The target is a transcriptional regulator, a protein that helps control gene expression, from the bacterium *Pseudoxanthomonas japonensis*. The sequence may be one domain of it. The binder is a minibinder of 75 residues. Wherever this document speaks of an effect on binding, it means a computed prediction; the structures are modelled too, and nothing here is measured.

Target sequence: MGNEREKFSQRLANAMQQAGYDVRPKVLFNLFNSHYRGRSVTFQTTSRWLAGKAIPAQDKLQVIASVLGVEPHALRYGSSARSRVAETQAVWPAGVGSRDRHVIDAFLRLPQRKREVVGELVKLLSSEA

Starting binder: SPYLSREALEAVARIALRRLLEGKAPGWEDEKNGLIAHIYPDPVLAALGIYEVEIYRLGSDSPEPVATIYVRKDQ

Here is the predicted structure of the unmutated complex.
């Protein structure tokens, strides 16, 4: 059971990132409470969801999934094998390891402003070499 | 106090990073120091080996961190 709470927190963090939100407990706190019709949860509650210390009850899970644009079952129990198949079917140049592939994929998912920031950092680091 | 010194906060942040790289939750409760660390897995920064860690007092309902620490993945 404890390993499942850790896995949930990672799926929650990934879902937030994919929906374009910063993976921060304050962001989750504001998002959840602005959409949940029951009693608001505390900041500590959302912090614990991201710390792998708790999994929300069904009604809260459905709100989180709806806000983040994911299926509640996938958020709670994990995505289908389809996601892994799509990842493994990507064609990469020789010499690009899995770490580098994650870097490039993450970069391409960034909003344009964040991509510009990364570009400036790369220019800086490259000029020092 | 050693729990709030820059060195102590950086040590907590590095533990949070190690835990994230081990596939553990992005939040970590450090009961010994009364702190909780939330590591921000920004995909661009992570690709550069840089991780943002927000540190809160454990059990606080305040949404404001007491510190924000940037750590580099060890080389």
């Amino acid at each position: 059971m404890g390993n499942e709470r850790e896995k949930f927190s990672q799926r929650l963090a990934n879902a937030m990132q994919q929906a374009g939100y910063d993976v921060r407990p304050k962001v989750l706190f504001n998002l959840f409470n602005s959409h949940y019709r029951g009693r608001s949860v505390t900041f500590q509650t959302t912090s614990r969801w991201l710390a792998g210390k708790a999994i929300p009850a069904q009604d809260k899970l459905q709100v989180i999934a709806s806000v983040l644009g994911v299926e509640p079952h996938a958020l709670r129990y994990g995505s289908s094998a389809r996601s892994r198949v799509a990842e493994t079917q990507a064609v990469w140049p020789a010499g690009v390891g899995s770490r580098d592939r994650h870097v490039i994929d993450a970069f391409l998912r960034l909003p344009q402003r964040k991509r510009e920031v990364v570009g400036e950092l790369v220019k800086l680091l490259s000029s020092e070499a | 106090s050693p729990y709030l010194s820059r060195e102590a906060l950086e040590a907590v942040a590095r533990i949070a990073l190690r835990r994230l790289l081990e596939g553990k939750a992005p939040g970590w409760e450090d009961e010994k120091n009364g702190l909780i660390a939330h590591i921000y897995p920004d995909p661009v920064l992570a690709a550069l080996g840089i991780y943002e860690v927000e540190i809160y007092r454990l059990g606080s309902d305040s949404p404001e961190p007491v510190a924000t620490i940037y750590v580099r993945k060890d080389q």

The site on the target is built mostly from helices, with two loops adding to it. It mixes charge and grease. Glu6 is acidic, while Arg24, Lys26, Arg48 and Lys53 are basic. Between them lie small or hydrophobic residues: Ala13, Val23, Pro25, Phe43, Leu50 and Ala51.

The starting binder answers with matching charges. Its Arg19 pairs with target Glu6, Glu29 with Arg48, Glu52 and Glu54 with Arg24, and Glu64 with Lys26. Its loop at Gly23 to Pro26 and its strand at Gly27 run along the helices, and His38 and Tyr56 cover Pro25.

Each step below changes the best design so far. If the prediction ranks the variant ahead, it becomes the new best; if not, the next step begins from the same design as before.

**Step 1: A25Y/Y40D**

Q: Ala25 is in a binder loop and Tyr40 on its second strand. What happens when they become tyrosine and aspartate?

A: Predicted binding is reduced, so both substitutions are dropped. Ala25 packs on target Ala51, and its backbone hydrogen-bonds to Glu6. Tyr40 touches Asp22, Val23 and Arg24, with a hydrogen bond to Asp22. The model gives no reliable placement for either new side chain. A large ring may be too big for Ala25's place, but the pair cannot be separated.

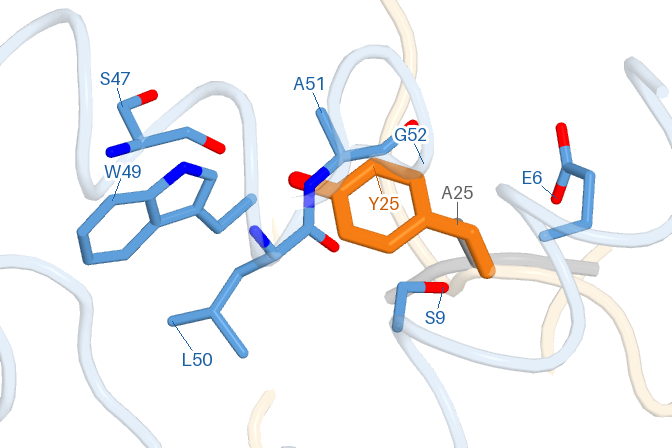
Close-up of A25Y laid onto the earlier design's pose, with the old side chain gray, the new one orange and target residues blue, including Glu6, Leu50 and Ala51. The close-ups each come from a single predicted structure, whose polar contacts are dashed; the text counts only contacts that most of the models share.

**Step 2: A25W/S60V**

Q: What if Ala25 becomes tryptophan while Ser60, in a loop near target Phe43 and Gln44, becomes valine?

A: The variant comes out behind in the prediction, and Ala25 and Ser60 stay. Ser60 makes only slight contact, so little is at stake there, whereas Ala25 lies close against Ala51. Neither new side chain can be placed with confidence. Bulk at 25 is again a plausible cause, though not an isolated one.

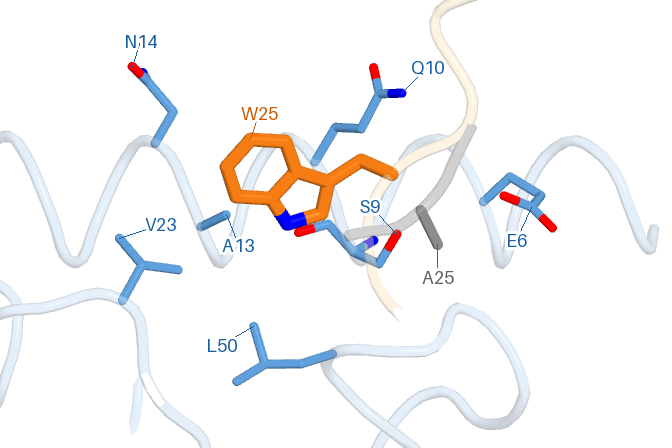
Close-up of A25W laid onto the earlier design's pose, near target Glu6, Ala13 and Leu50.

**Step 3: Y40G**

Q: Tyr40 lies against the target's Asp22 to Arg24 loop. What does replacing it with glycine do?

A: The predicted effect is positive, and Gly40 enters the best design so far. The tyrosine's packing and its hydrogen bond to Asp22 disappear; in their place, the backbone of Gly40 hydrogen-bonds to Arg24. Perhaps the small residue lets the strand sit better against this polar loop, since the gain comes despite lost side-chain contact.

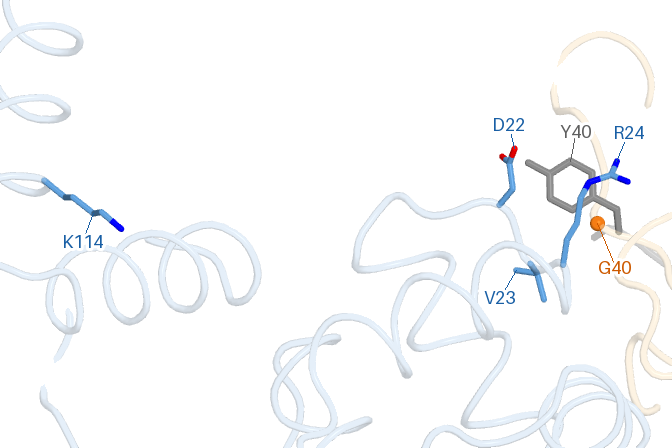
Close-up of Y40G beside target Asp22, Val23 and Arg24.

**Step 4: E52I/E54M**

Q: Glu52 and Glu54 sit on the third strand, facing Arg24. Can isoleucine and methionine take over?

A: Predicted binding is strongly reduced, and both glutamates remain. Each forms a salt bridge with Arg24, and Glu54 also packs on it. The replacements have no dependable position in the model. Neither carries a charge, so the likely cost is leaving Arg24 without an acidic partner.

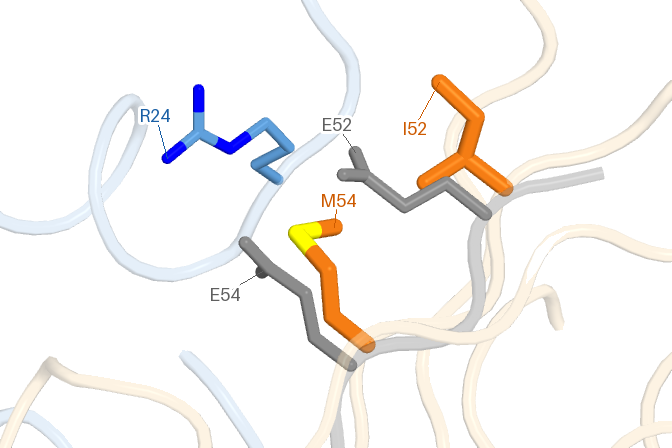
Close-up of E52I and E54M facing target Arg24.

**Step 5: S62D**

Q: Ser62 is in the loop near target Phe43. What does an aspartate do there?

A: It comes out ahead in the prediction, so Asp62 is carried forward. The contacts do not explain why: serine and aspartate alike lie only at the edge of Phe43, and no other contact changes.

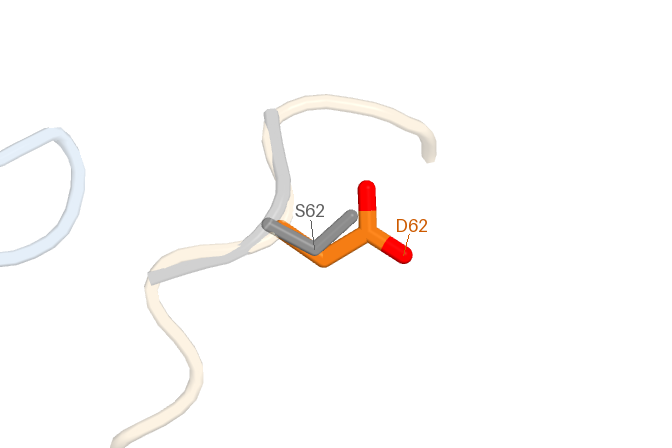
Close-up of S62D, with no target residue near enough to be drawn.

**Step 6: A25Q**

Q: Ala25 is changed alone this time, to glutamine. How does a longer, polar side chain fare?

A: The predicted effect is negative, and large. Glutamine actually touches more of the target: it packs on Glu6, Ser9, Ala51 and Gly52, and its side chain hydrogen-bonds to the backbone of Ala51. But the binder's own backbone bond to Glu6 is lost, and so is the salt bridge from Arg19 to Glu6. The longer side chain probably pushes the loop out of place.

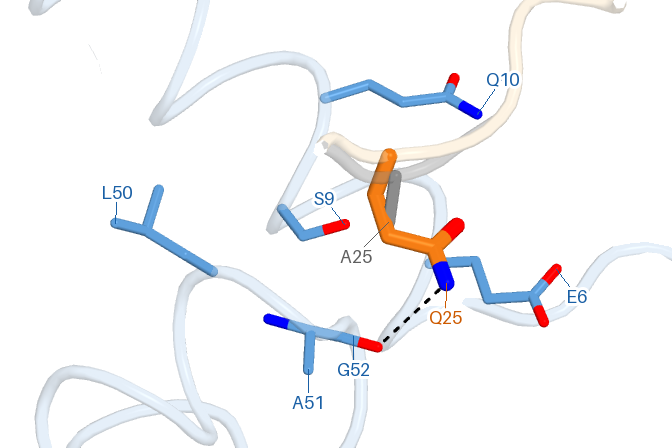
Close-up of A25Q among target Glu6, Ser9, Ala51 and Gly52.

**Step 7: I36L/E64D**

Q: Ile36 is on the second strand, at the margin of Ser47 and Ala51; Glu64 is in a loop beside Lys26. What do leucine and aspartate bring?

A: This pair falls far behind in the prediction and is not kept. Leu36 stays at the same margin, and Asp64 keeps the salt bridge with Lys26. The damage shows elsewhere: His38 loses its hydrogen bond to Ser47 and its packing there, and Asp61 loses its bond to the backbone of Gln44. A small change of shape may have shifted the binder, but the pair leaves the source open.

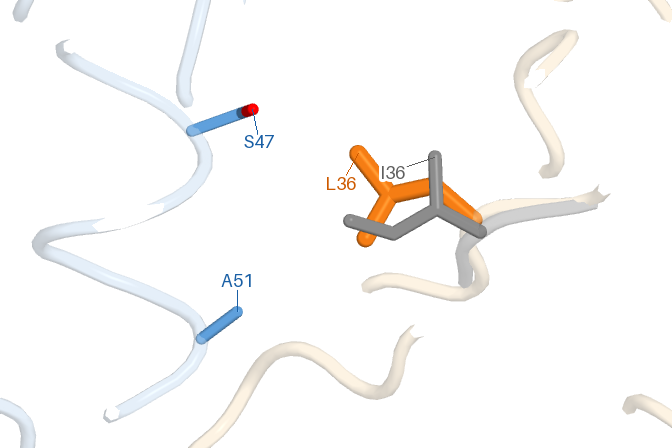
Close-up of I36L, the old binder laid onto the new pose, near target Ser47 and Ala51.

**Step 8: G27W/D61T**

Q: Gly27 begins the first strand, and Asp61 lies in the loop near Thr42. What follows from tryptophan and threonine?

A: Predicted binding is much reduced, so Gly27 and Asp61 remain. Gly27 pairs with Leu50 backbone to backbone, while the side chain of Asp61 hydrogen-bonds to Thr42 and to the backbone of Gln44. The model cannot settle either replacement. Tryptophan's size is a likely problem so close to the helix, though threonine may share the blame.

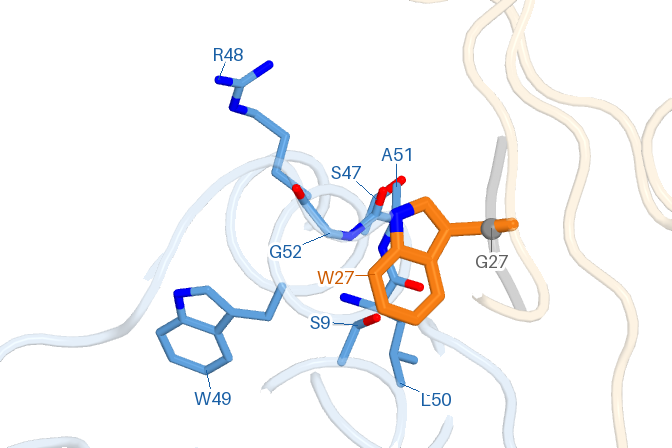
Close-up of G27W laid onto the earlier design's pose, near target Arg48, Leu50 and Ala51.

**Step 9: P26M/H38F**

Q: Pro26 and His38 both lie against Leu50. Do methionine and phenylalanine, both greasy, serve as well?

A: No; the predicted effect is negative by a wide margin. Met26 keeps Ala13 and Val23 but gives up Ser9 and Leu50. Phe38 still packs on Pro25, Ser47 and Leu50, and adds Ala51, yet it cannot replace histidine's hydrogen bond to Ser47. Gly27 also loses its backbone bond to Leu50. Lost polar contact is a fair suspect, with the two changes unseparated.

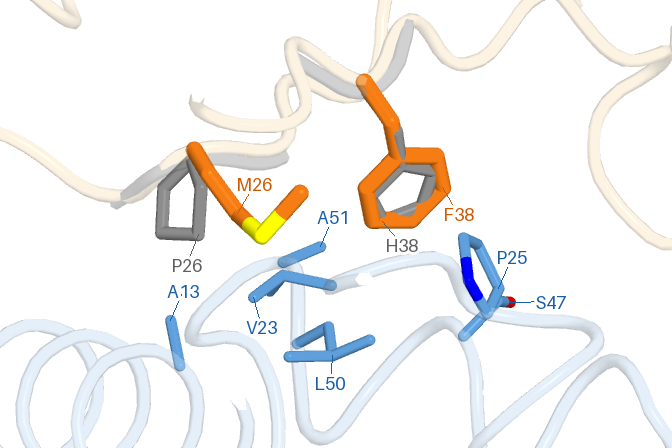
Close-up of P26M and H38F, the old binder laid onto the new pose, near target Ala13, Pro25, Ser47 and Leu50.

**Step 10: E64D**

Q: What does the shorter acid at position 64 do on its own?

A: Predicted binding is essentially unchanged, and Glu64 stays. Both acids form the salt bridge with Lys26, which probably explains the tie. It also suggests that the large loss in step 7 owes more to I36L, or to the pairing, than to E64D.

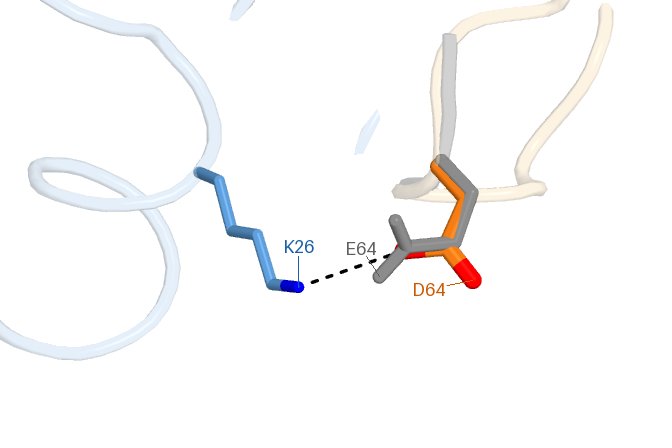
Close-up of E64D beside target Lys26.

**Step 11: G27A/E54D**

Q: Here Gly27 gains just a methyl group and Glu54 is shortened to aspartate. Are such modest changes tolerated?

A: The variant comes out behind in the prediction. Ala27 packs on Ala51 but loses the backbone bond to Leu50, and Pro26 no longer packs on Leu50. Asp54 keeps its salt bridge with Arg24 but not its packing. Even a small side chain at 27 may disturb the backbone pairing, though E54D could contribute.

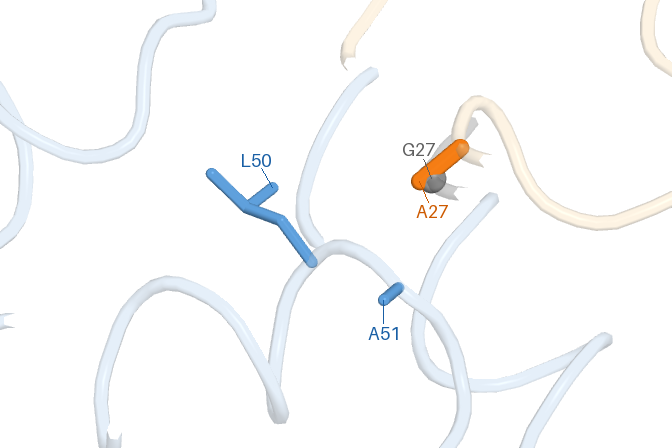
Close-up of G27A, the old binder laid onto the new pose, near target Leu50 and Ala51.

**Step 12: W28F/L45N**

Q: Trp28 is on the first strand, at the fringe of Ala51, and Leu45 is in a loop away from the target. What do phenylalanine and asparagine change?

A: Predicted binding is improved, and Phe28 and Asn45 both join the best design so far. The contacts offer no explanation. Position 28 stays at the fringe, position 45 has no lasting contact before or after, and Glu54 even loses its packing on Arg24. Credit belongs to the pair.

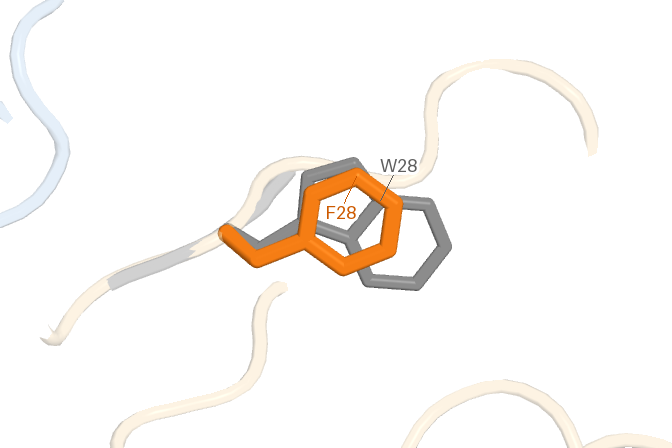
Close-up of W28F, with no target residue near enough to be drawn.

**Step 13: P26L/P41D**

Q: Pro26 becomes leucine, and Pro41, on the second strand near Arg24, becomes aspartate. How does the design respond?

A: The predicted effect is negative, and the prolines stay. Leu26 holds on to Ala13 and Val23 but loses Leu50. Asp41 sits loosely by Gln17 instead of Arg24. Glu54 and Tyr56 gain packing on Arg24 and Pro25, which is not enough to compensate. Leucine's different shape may suit the groove less well, but P41D is not ruled out.

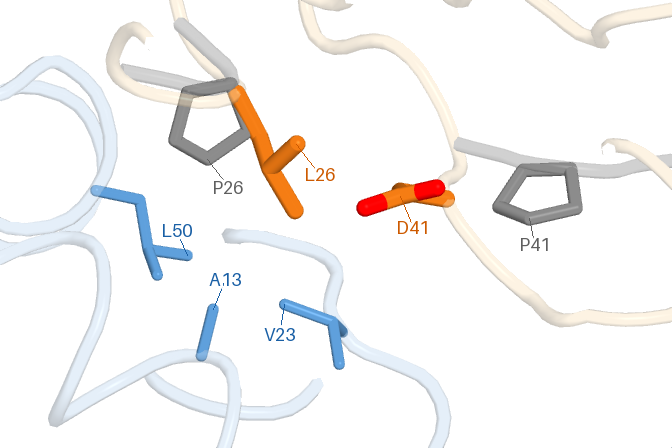
Close-up of P26L and P41D, the old binder laid onto the new pose, near target Ala13, Val23 and Leu50.

**Step 14: G40M**

Q: What if Gly40 gets a long, flexible methionine side chain?

A: It comes out behind in the prediction, so glycine is retained. Met40 packs on Arg24, and Pro41 gains contacts with Gln17 and Val23, while Asp61 loses its packing on Thr42. More contact, then, does not mean a better prediction. As with the original tyrosine, a bulky side chain here seems to cost more than it returns.

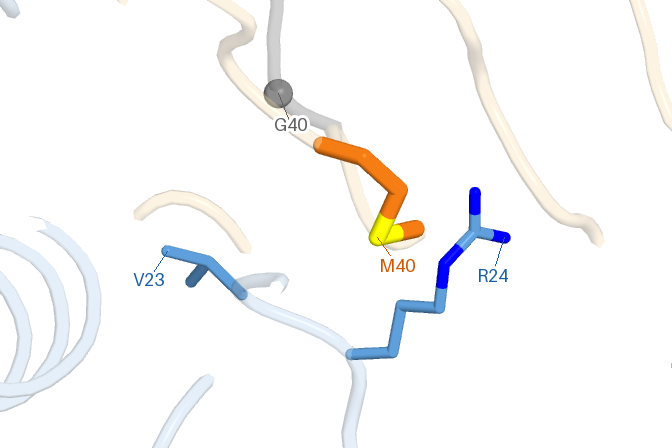
Close-up of G40M, the old binder laid onto the new pose, near target Val23 and Arg24.

**Step 15: G27R**

Q: Gly27 is changed alone, to arginine. Does the position accept a long, charged side chain?

A: Predicted binding drops sharply. The model finds no trustworthy placement for Arg27, where glycine makes its backbone bond to Leu50. Size is the simplest inference, in keeping with the tryptophan and alanine variants.

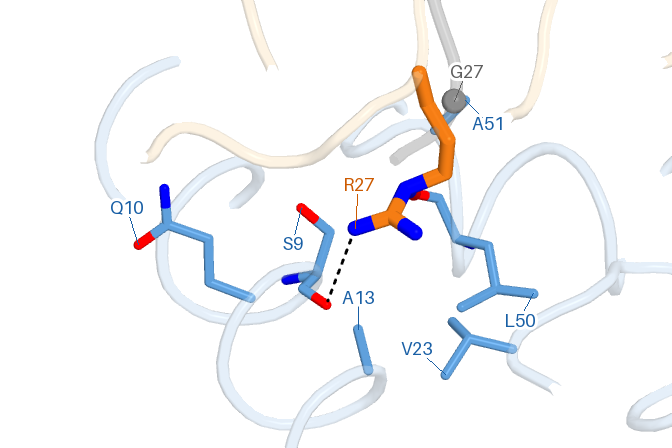
Close-up of G27R near target Ser9, Ala13, Leu50 and Ala51.

**Step 16: A47D/E52Y**

Q: Ala47 is in a loop away from the target, and Glu52 is bonded to Arg24. What do aspartate and tyrosine do?

A: The pair comes out ahead in the prediction, and Asp47 and Tyr52 are carried forward. Position 47 has no lasting contact either way. Tyr52 gives up the salt bridge, but it packs on Val23 and Arg24, and its side chain hydrogen-bonds to the backbone of Val23. A broad aromatic ring may cover this loop better, with Glu54 still there to pair with Arg24, though A47D could also matter.

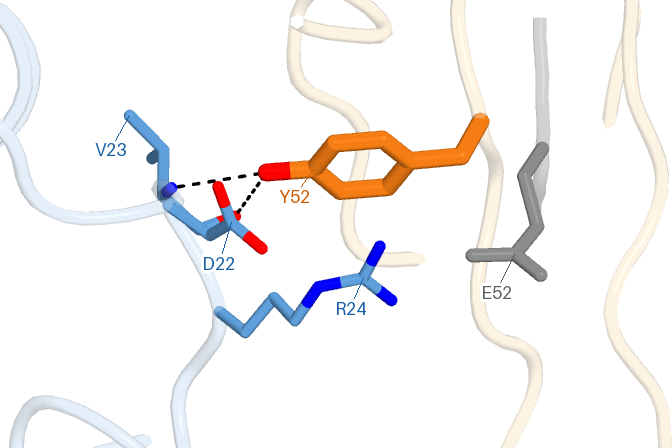
Close-up of E52Y against target Asp22, Val23 and Arg24.

**Step 17: P26R**

Q: Pro26 is changed alone, to arginine. What becomes of the loop?

A: The predicted effect is strongly negative, and Pro26 stays. Arg26 keeps Ala13 but loses Ser9 and Leu50. Around it, Ala25 no longer packs on Ala51, and the bonds from Gly27 to Leu50 and from Tyr52 to Val23 vanish. A long, charged side chain probably fits poorly in this largely greasy spot.

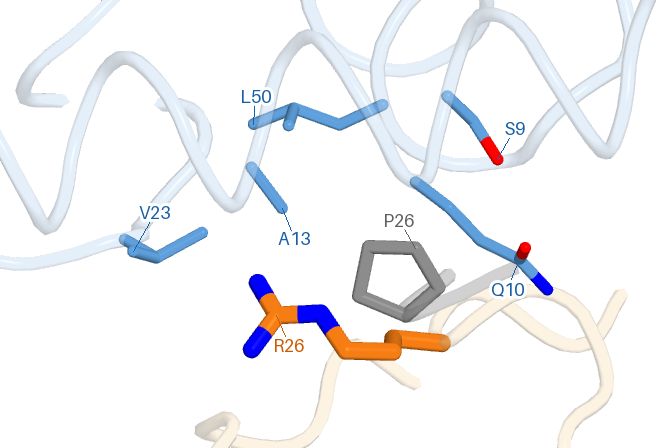
Close-up of P26R near target Ser9, Ala13, Val23 and Leu50.

**What this target wants from a binder**

The best design overall is the one from step 16, carrying Y40G, S62D, W28F/L45N and A47D/E52Y. It comes out far ahead of the starting binder in the prediction.

Final binder: SPYLSREALEAVARIALRRLLEGKAPGFEDEKNGLIAHIGPDPVNADLGIYYVEIYRLGSDDPEPVATIYVRKDQ

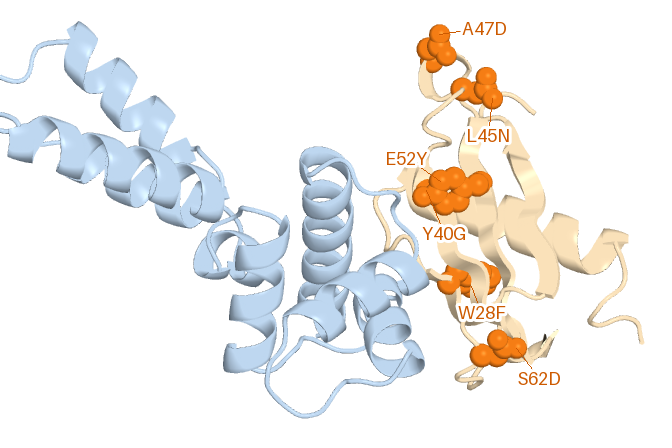
The whole final complex, with the target pale blue, the binder pale orange and the side chains that differ from the start shown as orange spheres.

The predictions favor a compact loop against the helices. Position 25 wants a small residue: glutamine alone is costly, and tyrosine and tryptophan fail in pairs. Position 26 favors proline, packed on Ser9, Ala13 and Leu50; arginine alone does badly, as do methionine and leucine in company. Position 27 favors glycine, whose backbone meets Leu50.

Around the target's Arg24, they favor an acid at 54, an aromatic at 52 and glycine at 40. The evidence for 52 and 54 comes only from paired substitutions. An acid at 64 suits Lys26, and glutamate and aspartate serve equally. His38, which both packs and hydrogen-bonds, looks worth keeping, though its one replacement was tested alongside another change. Arg19 facing Glu6 and Glu29 facing Arg48 match charges sensibly but were never varied.

What to avoid is bulk at 25, 27 and 40, and uncharged residues at both 52 and 54 together. New contacts are no guarantee either: A25Q and G40M gain some and still fall behind. Finally, S62D and W28F/L45N help in the prediction for reasons the contacts do not show, so they are weaker guides for other designs.